Designing a minibinder against Sm protein G

The target is Sm protein G from Ogataea: MVSTPELKKFVDKNLKITLNSSRVVRGRLAGYDLFLNLNLSDAVELITNKQSTDEVKVGSCIIRGNSVISIEPVE

The starting binder is: GEEVVLAEVRRVMRELGLNPDDHIIEIEEEVEKPNGTDYIAAAVDKRSGKIYRFYLYVDENGNAKVDIVRPQ

In silico complex, binder last:
Amino acid sequence: MVSTPELKKFVDKNLKITLNSSRVVRGRLAGYDLFLNLNLSDAVELITNKQSTDEVKVGSCIIRGNSVISIEPVE
Amino acid sequence: GEEVVLAEVRRVMRELGLNPDDHIIEIEEEVEKPNGTDYIAAAVDKRSGKIYRFYLYVDENGNAKVDIVRPQ
Repeated sequence: MVSTPELKKFVDKNLKITLNSSRVVRGRLAGYDLFLNLNLSDAVELITNKQSTDEVKVGSCIIRGNSVISIEPVE
Repeated sequence: GEEVVLAEVRRVMRELGLNPDDHIIEIEEEVEKPNGTDYIAAAVDKRSGKIYRFYLYVDENGNAKVDIVRPQ
């Protein structure tokens, strides 16, 4: 779980975010709120099937903070 | 099933400052997985036609959670 002070360093960075649902999203962090909901731009969902990973465009979206397992920069 | 999904969508809408009663809310997709079921629900504002899509996961115990909200 990433706290609010740690999110400040990730603004404008491309992040790979893993969710409790096992969904994985990659996008640029445009902002966040006090509840750690994340506003992403240019986001895609990464869907892994056996030996391939497909990218499905999501665009601008809000990631619910209580669903986040991990955040990693991908630059 | 669907009742839990729609209830969770309405709850998250209120957290985001949206009034669920001003929207038509429908489930657009349902995909079963080994450990639960993925859903996509759409909320369409009755007046403006603006659409929000909610990505949800319902686990084996029937617990529903919105993890992604996509304004259109």

All structures and binding outcomes here are predictions, with no laboratory measurement behind them.

1. What does D38L/V66A/V69S do to the starting binder, our first baseline? Its D38 forms a salt bridge with target R23, V66 grazes target R64 and S67, and V69 pairs backbones with target I62. The result is a large predicted loss, and the design cannot be placed reliably on the target. Losing the bridge and two strand-favoring valines may both matter.

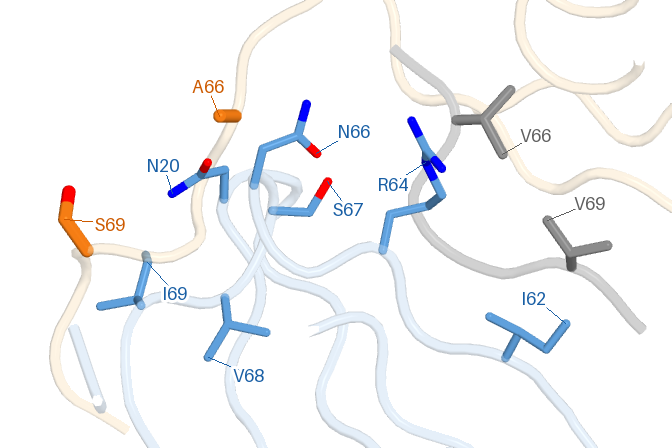
V69S and V66A, overlaid on the earlier pose near target I62, R64 and S67, with old side chains gray, new ones orange and target residues blue. Dashes in these pictures mark polar contacts in a single prediction; a bond that most other predictions lack is treated as absent in the text.

2. How does V4A/Y55L/K65Q fare? Binder V4 has no lasting contact, Y55 rests against target R23, and K65 meets target N20, N66 and S67. Computed binding holds about level, and the baseline stays. L55 still rests on R23, while Q65 and binder D67 hydrogen-bond to S67, perhaps offsetting the lysine's lost bonds.

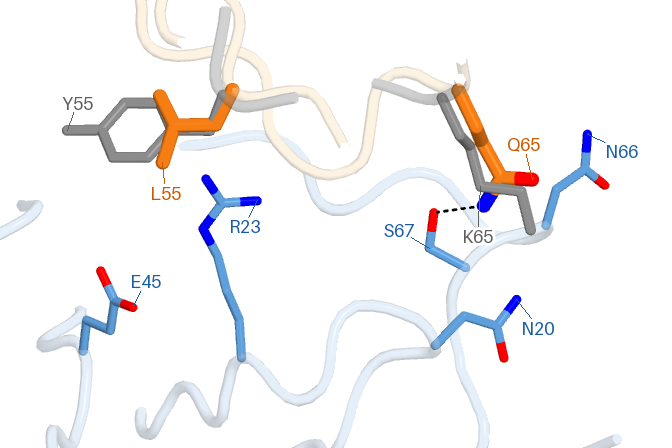
K65Q and Y55L with target N20, R23, N66 and S67.

3. What about Y55H, which changes the ring lying against target R23? It is predicted to be harmless but is not kept. Histidine only brushes the arginine, suggesting that close packing here is dispensable in this baseline.

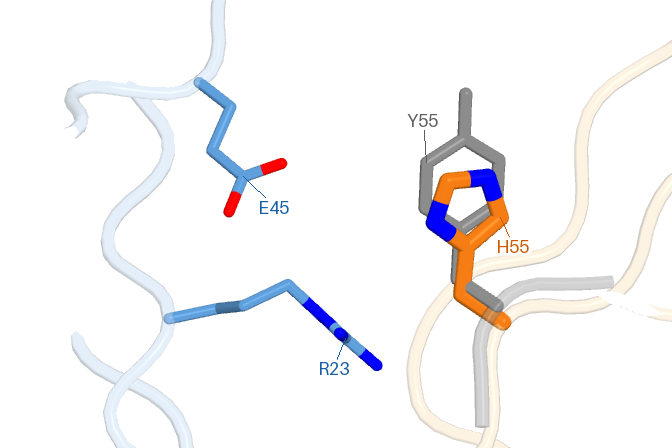
Y55H beside target R23 and E45.

4. What follows from P71I, where the proline in the binder's fourth strand scarcely reaches target S60 and C61? This design comes out ahead in the prediction and becomes the baseline. I71 pairs backbones with S60 and packs against target I62. Proline lacks a backbone NH, so replacing it probably extends the strand pairing while adding nonpolar contact.

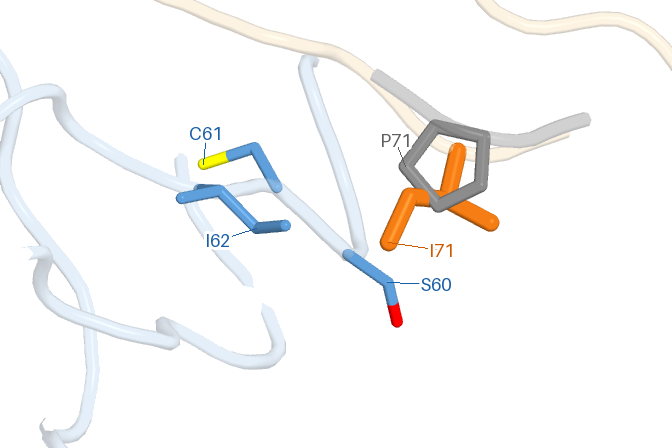
P71I with target S60, C61 and I62.

5. Does Y55F, removing the hydroxyl from the ring against target R23, change anything? Computed binding goes down. F55 still touches R23, but binder L56 loses its backbone hydrogen bond to that arginine, which may account for the drop.

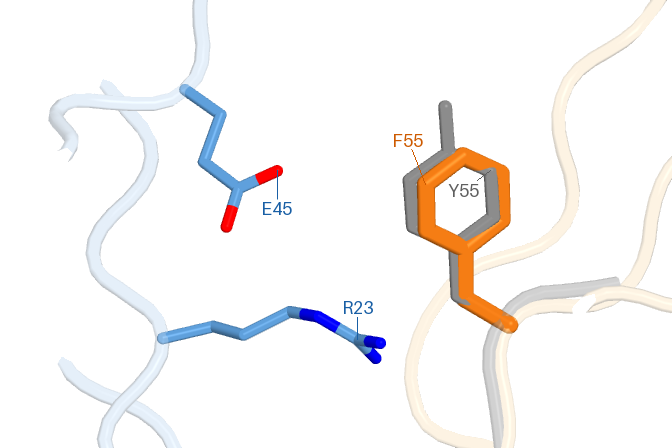
Y55F near target R23 and E45.

6. What happens with R70Q, where the arginine lies against target V58 and hydrogen-bonds to its backbone? The prediction is essentially unchanged, so the baseline retains R70. Glutamine makes the same contacts, suggesting that they need no positive charge.

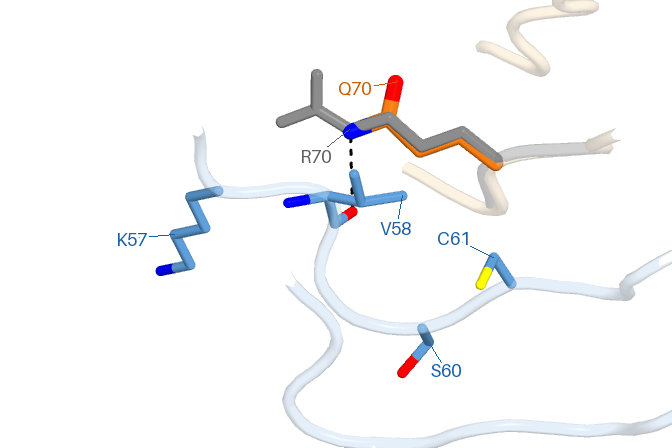
R70Q with target K57, V58, S60 and C61.

7. How does the interface respond to D67H? This fourth-strand aspartate touches target L19, hydrogen-bonds to S21, salt-bridges to R23 and pairs backbones with R64. The replacement is predicted to be very harmful. H67 keeps the backbone pairing and hydrogen-bonds to R23, but the bridge disappears, as do contacts from binder Y55, L56 and Y57. The aspartate probably holds the target's arginine where other binder residues can meet it.

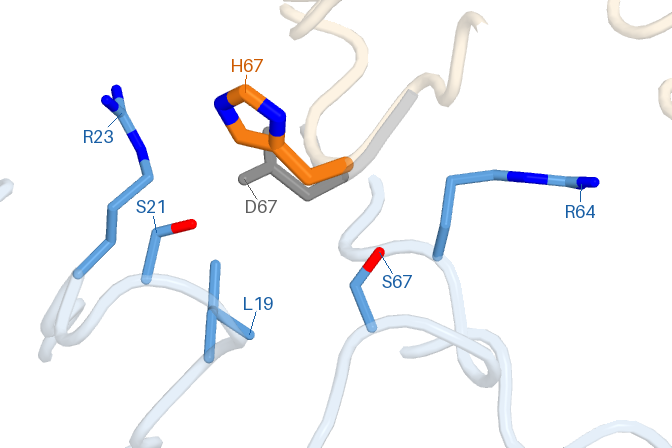
D67H among target L19, S21, R23, R64 and S67.

8. What comes of Y55W, enlarging the ring that meets target R23? It is expected to hurt. Tryptophan rests on the arginine as tyrosine does, so the contacts leave the loss unexplained.

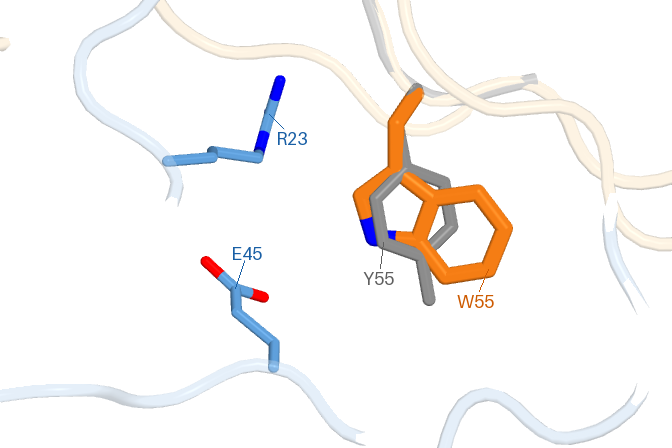
Y55W alongside target R23 and E45.

9. Where does V69L lead, at a valine that pairs backbones with target I62? The design comes out behind in the prediction. Leucine keeps the pairing and adds packing against I62, but V12 in the binder's helix loses touch with target R64. The longer side chain may disturb how that helix sits.

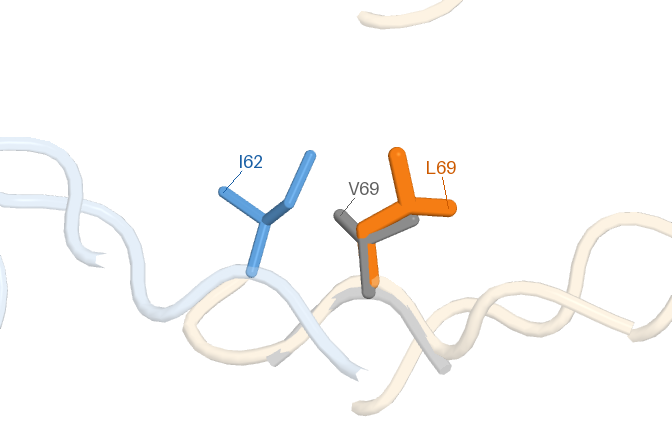
V69L next to target I62.

10. What does Y55F/I68Y/R70Q do? Binder Y55 meets target R23, I68 lies against target L19, C61 and I63, and R70 meets target V58. The combination is a predicted gain, and all three replacements enter the baseline. Y68 leaves L19, keeps C61 and I63, reaches target V25 and V58, and hydrogen-bonds to target E45. F55 and Q70 keep their predecessors' contacts. Since neither helps alone, the tyrosine's reach is a plausible explanation, though I68Y is never tried by itself.

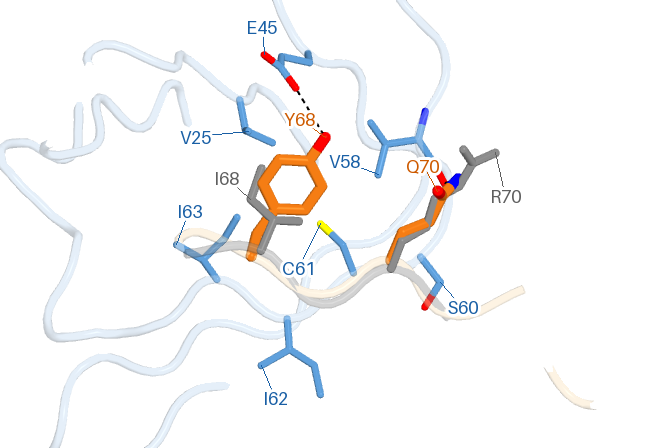
I68Y and R70Q with target V25, E45, V58, C61 and I63.

11. How does E15M/K33Y/F55Y compare? Binder E15 salt-bridges to target R64, K33 hydrogen-bonds to the backbone of target S21, and F55 lies on target R23. Computed binding goes down sharply. M15 touches R64 without balancing its charge, Y33 finds no stable partner, and Y55 still meets R23. The lost polar contacts are likely causes, though their shares cannot be separated.

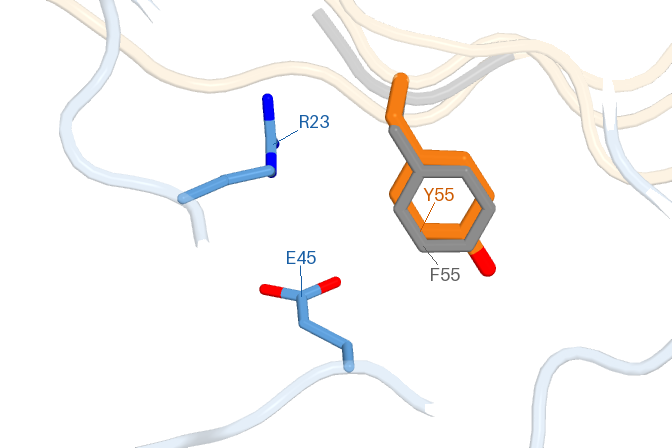
F55Y beside target R23 and E45.

12. What is the effect of D67Q/Y68R/I71H along the fourth strand? Binder D67 bridges to target R23, Y68 covers the patch around target V25 and C61, and I71 meets target S60 and I62. The predicted loss is large, and no dependable bound arrangement emerges. Removing an acid while putting polar groups over nonpolar surface may leave this strand poorly matched.

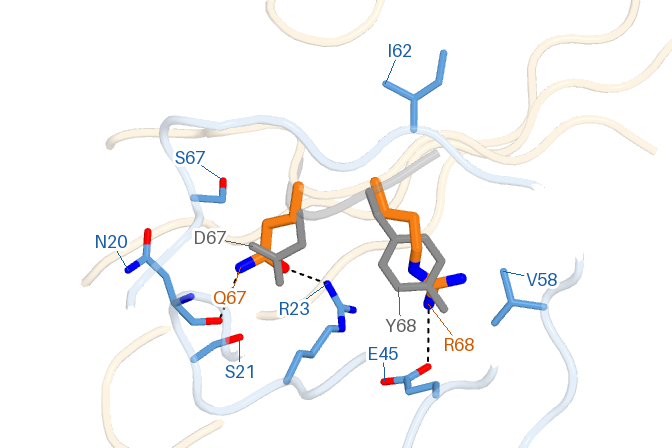
Y68R and D67Q with target S21, R23, E45 and V58.

13. And D67A, trimming the side chain that meets target L19, S21, R23 and S67? It is predicted to be harmful. Alanine retains only the backbone pairing with target R64, and binder K33, D38 and L56 also lose contacts. Again, the aspartate seems to organize its surroundings.

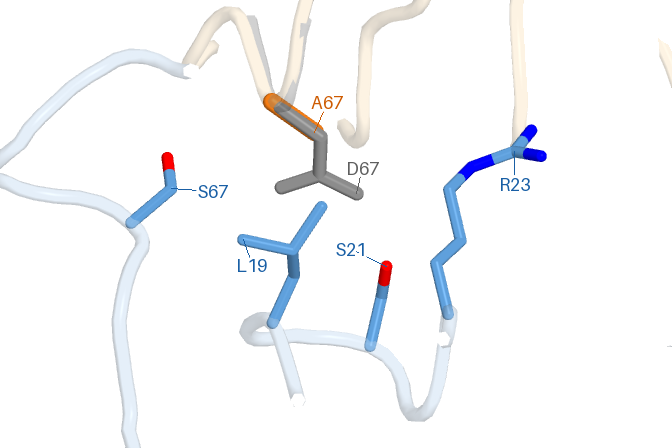
D67A near target L19, S21, R23 and S67.

14. Does L56W matter, at a third-strand residue whose backbone hydrogen-bonds to target R23? The design comes out far behind in the prediction. That bond survives, but binder K33 loses its bond to target S21 and binder K65 its packing against target S67. The bulky ring may distort the binder's own fold.

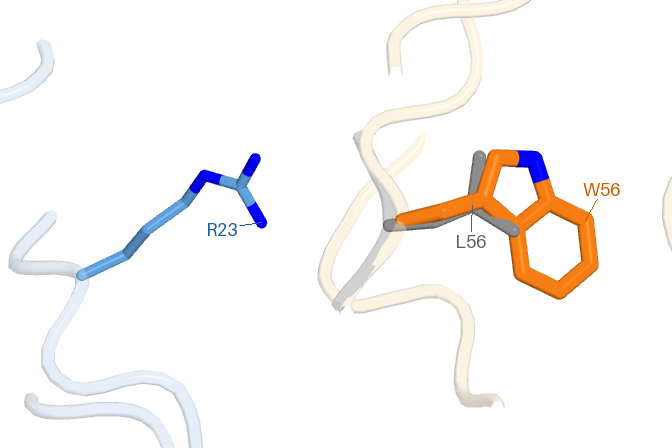
L56W with target R23.

15. What about E32P, at a first-strand glutamate with no persistent target contact? It is predicted to be neutral and is not carried forward. Proline also stays clear of the target. Binder K33 loses its bond to target S21, suggesting that this bond alone counts for little.

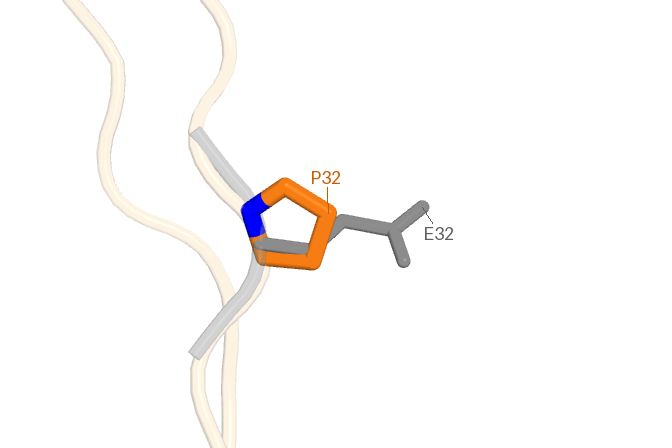
E32P, with no target residue near enough to draw.

16. How does Q70Y fare, where glutamine rests on target V58 and hydrogen-bonds to its backbone? It is expected to hurt badly. No trustworthy pose remains from which to read contacts, but a rigid ring may not fit where flexible arginine and glutamine both do.

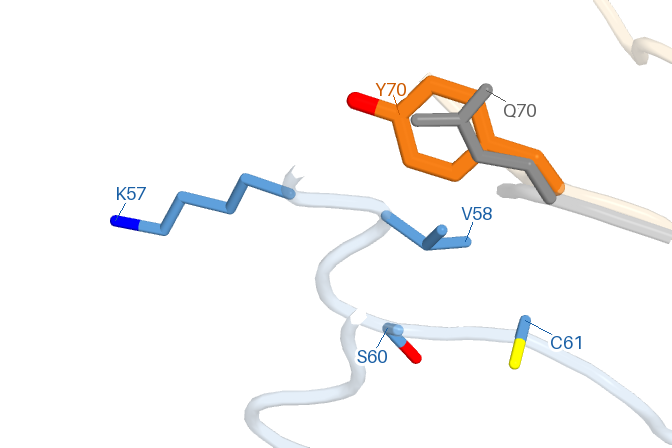
Q70Y near target K57, V58, S60 and C61.

17. What results from D38I/Y68M/V69W? Binder D38 bridges to target R23, Y68 hydrogen-bonds to target E45 across the nonpolar patch, and V69 pairs with target I62. Computed binding falls steeply. I38 only skims target S21 and R23, M68 keeps much of the packing without the E45 bond, and W69 adds packing against target I62 and R64. Binder V12 and V66 lose contact with R64. The added packing apparently cannot repay these losses.

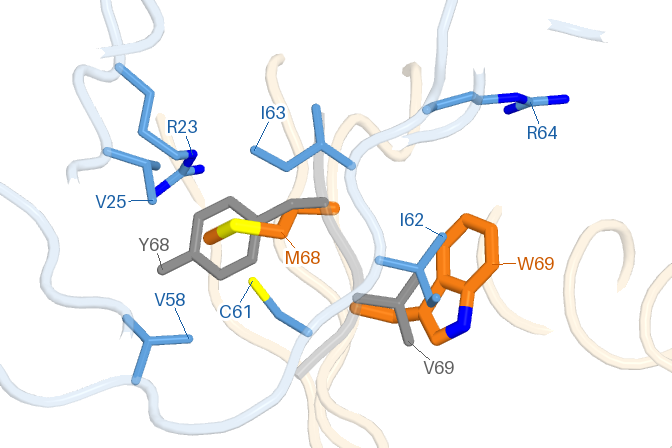
Y68M and V69W with target R23, V25, C61, I62, I63 and R64.

The best design overall is design 10, which carries Y55F/I68Y/R70Q/P71I and comes out far ahead of the start in the prediction: GEEVVLAEVRRVMRELGLNPDDHIIEIEEEVEKPNGTDYIAAAVDKRSGKIYRFFLYVDENGNAKVDYVQIQ

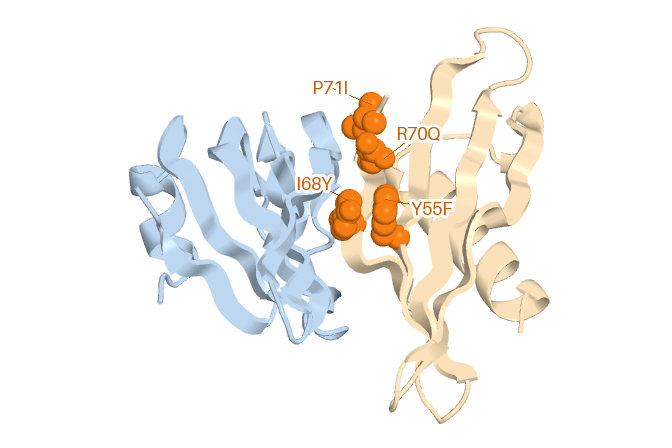
The whole final complex, with the target pale blue, the binder pale orange and side chains that differ from the start as orange spheres.

The predictions favor a binder strand whose positions 67, 69 and 71 pair backbones with target R64, I62 and S60. Along it, they favor aspartate at 67, valine at 69, a flexible polar side chain at 70, and isoleucine over proline at 71. Tyrosine at 68 appears to suit the target's nonpolar patch while reaching its E45.

Around that strand, the favored designs meet the target's arginines with acids: binder D38 and D67 for R23, and binder E15 for R64. Only D67 is tested alone, but every design that removes one of these acids is a predicted loss. Binder position 55 packs against R23 with no simple side-chain rule. The predictions argue against giving up those salt bridges, and against extra bulk at binder positions 56 and 69, tryptophan at 55 or tyrosine at 70.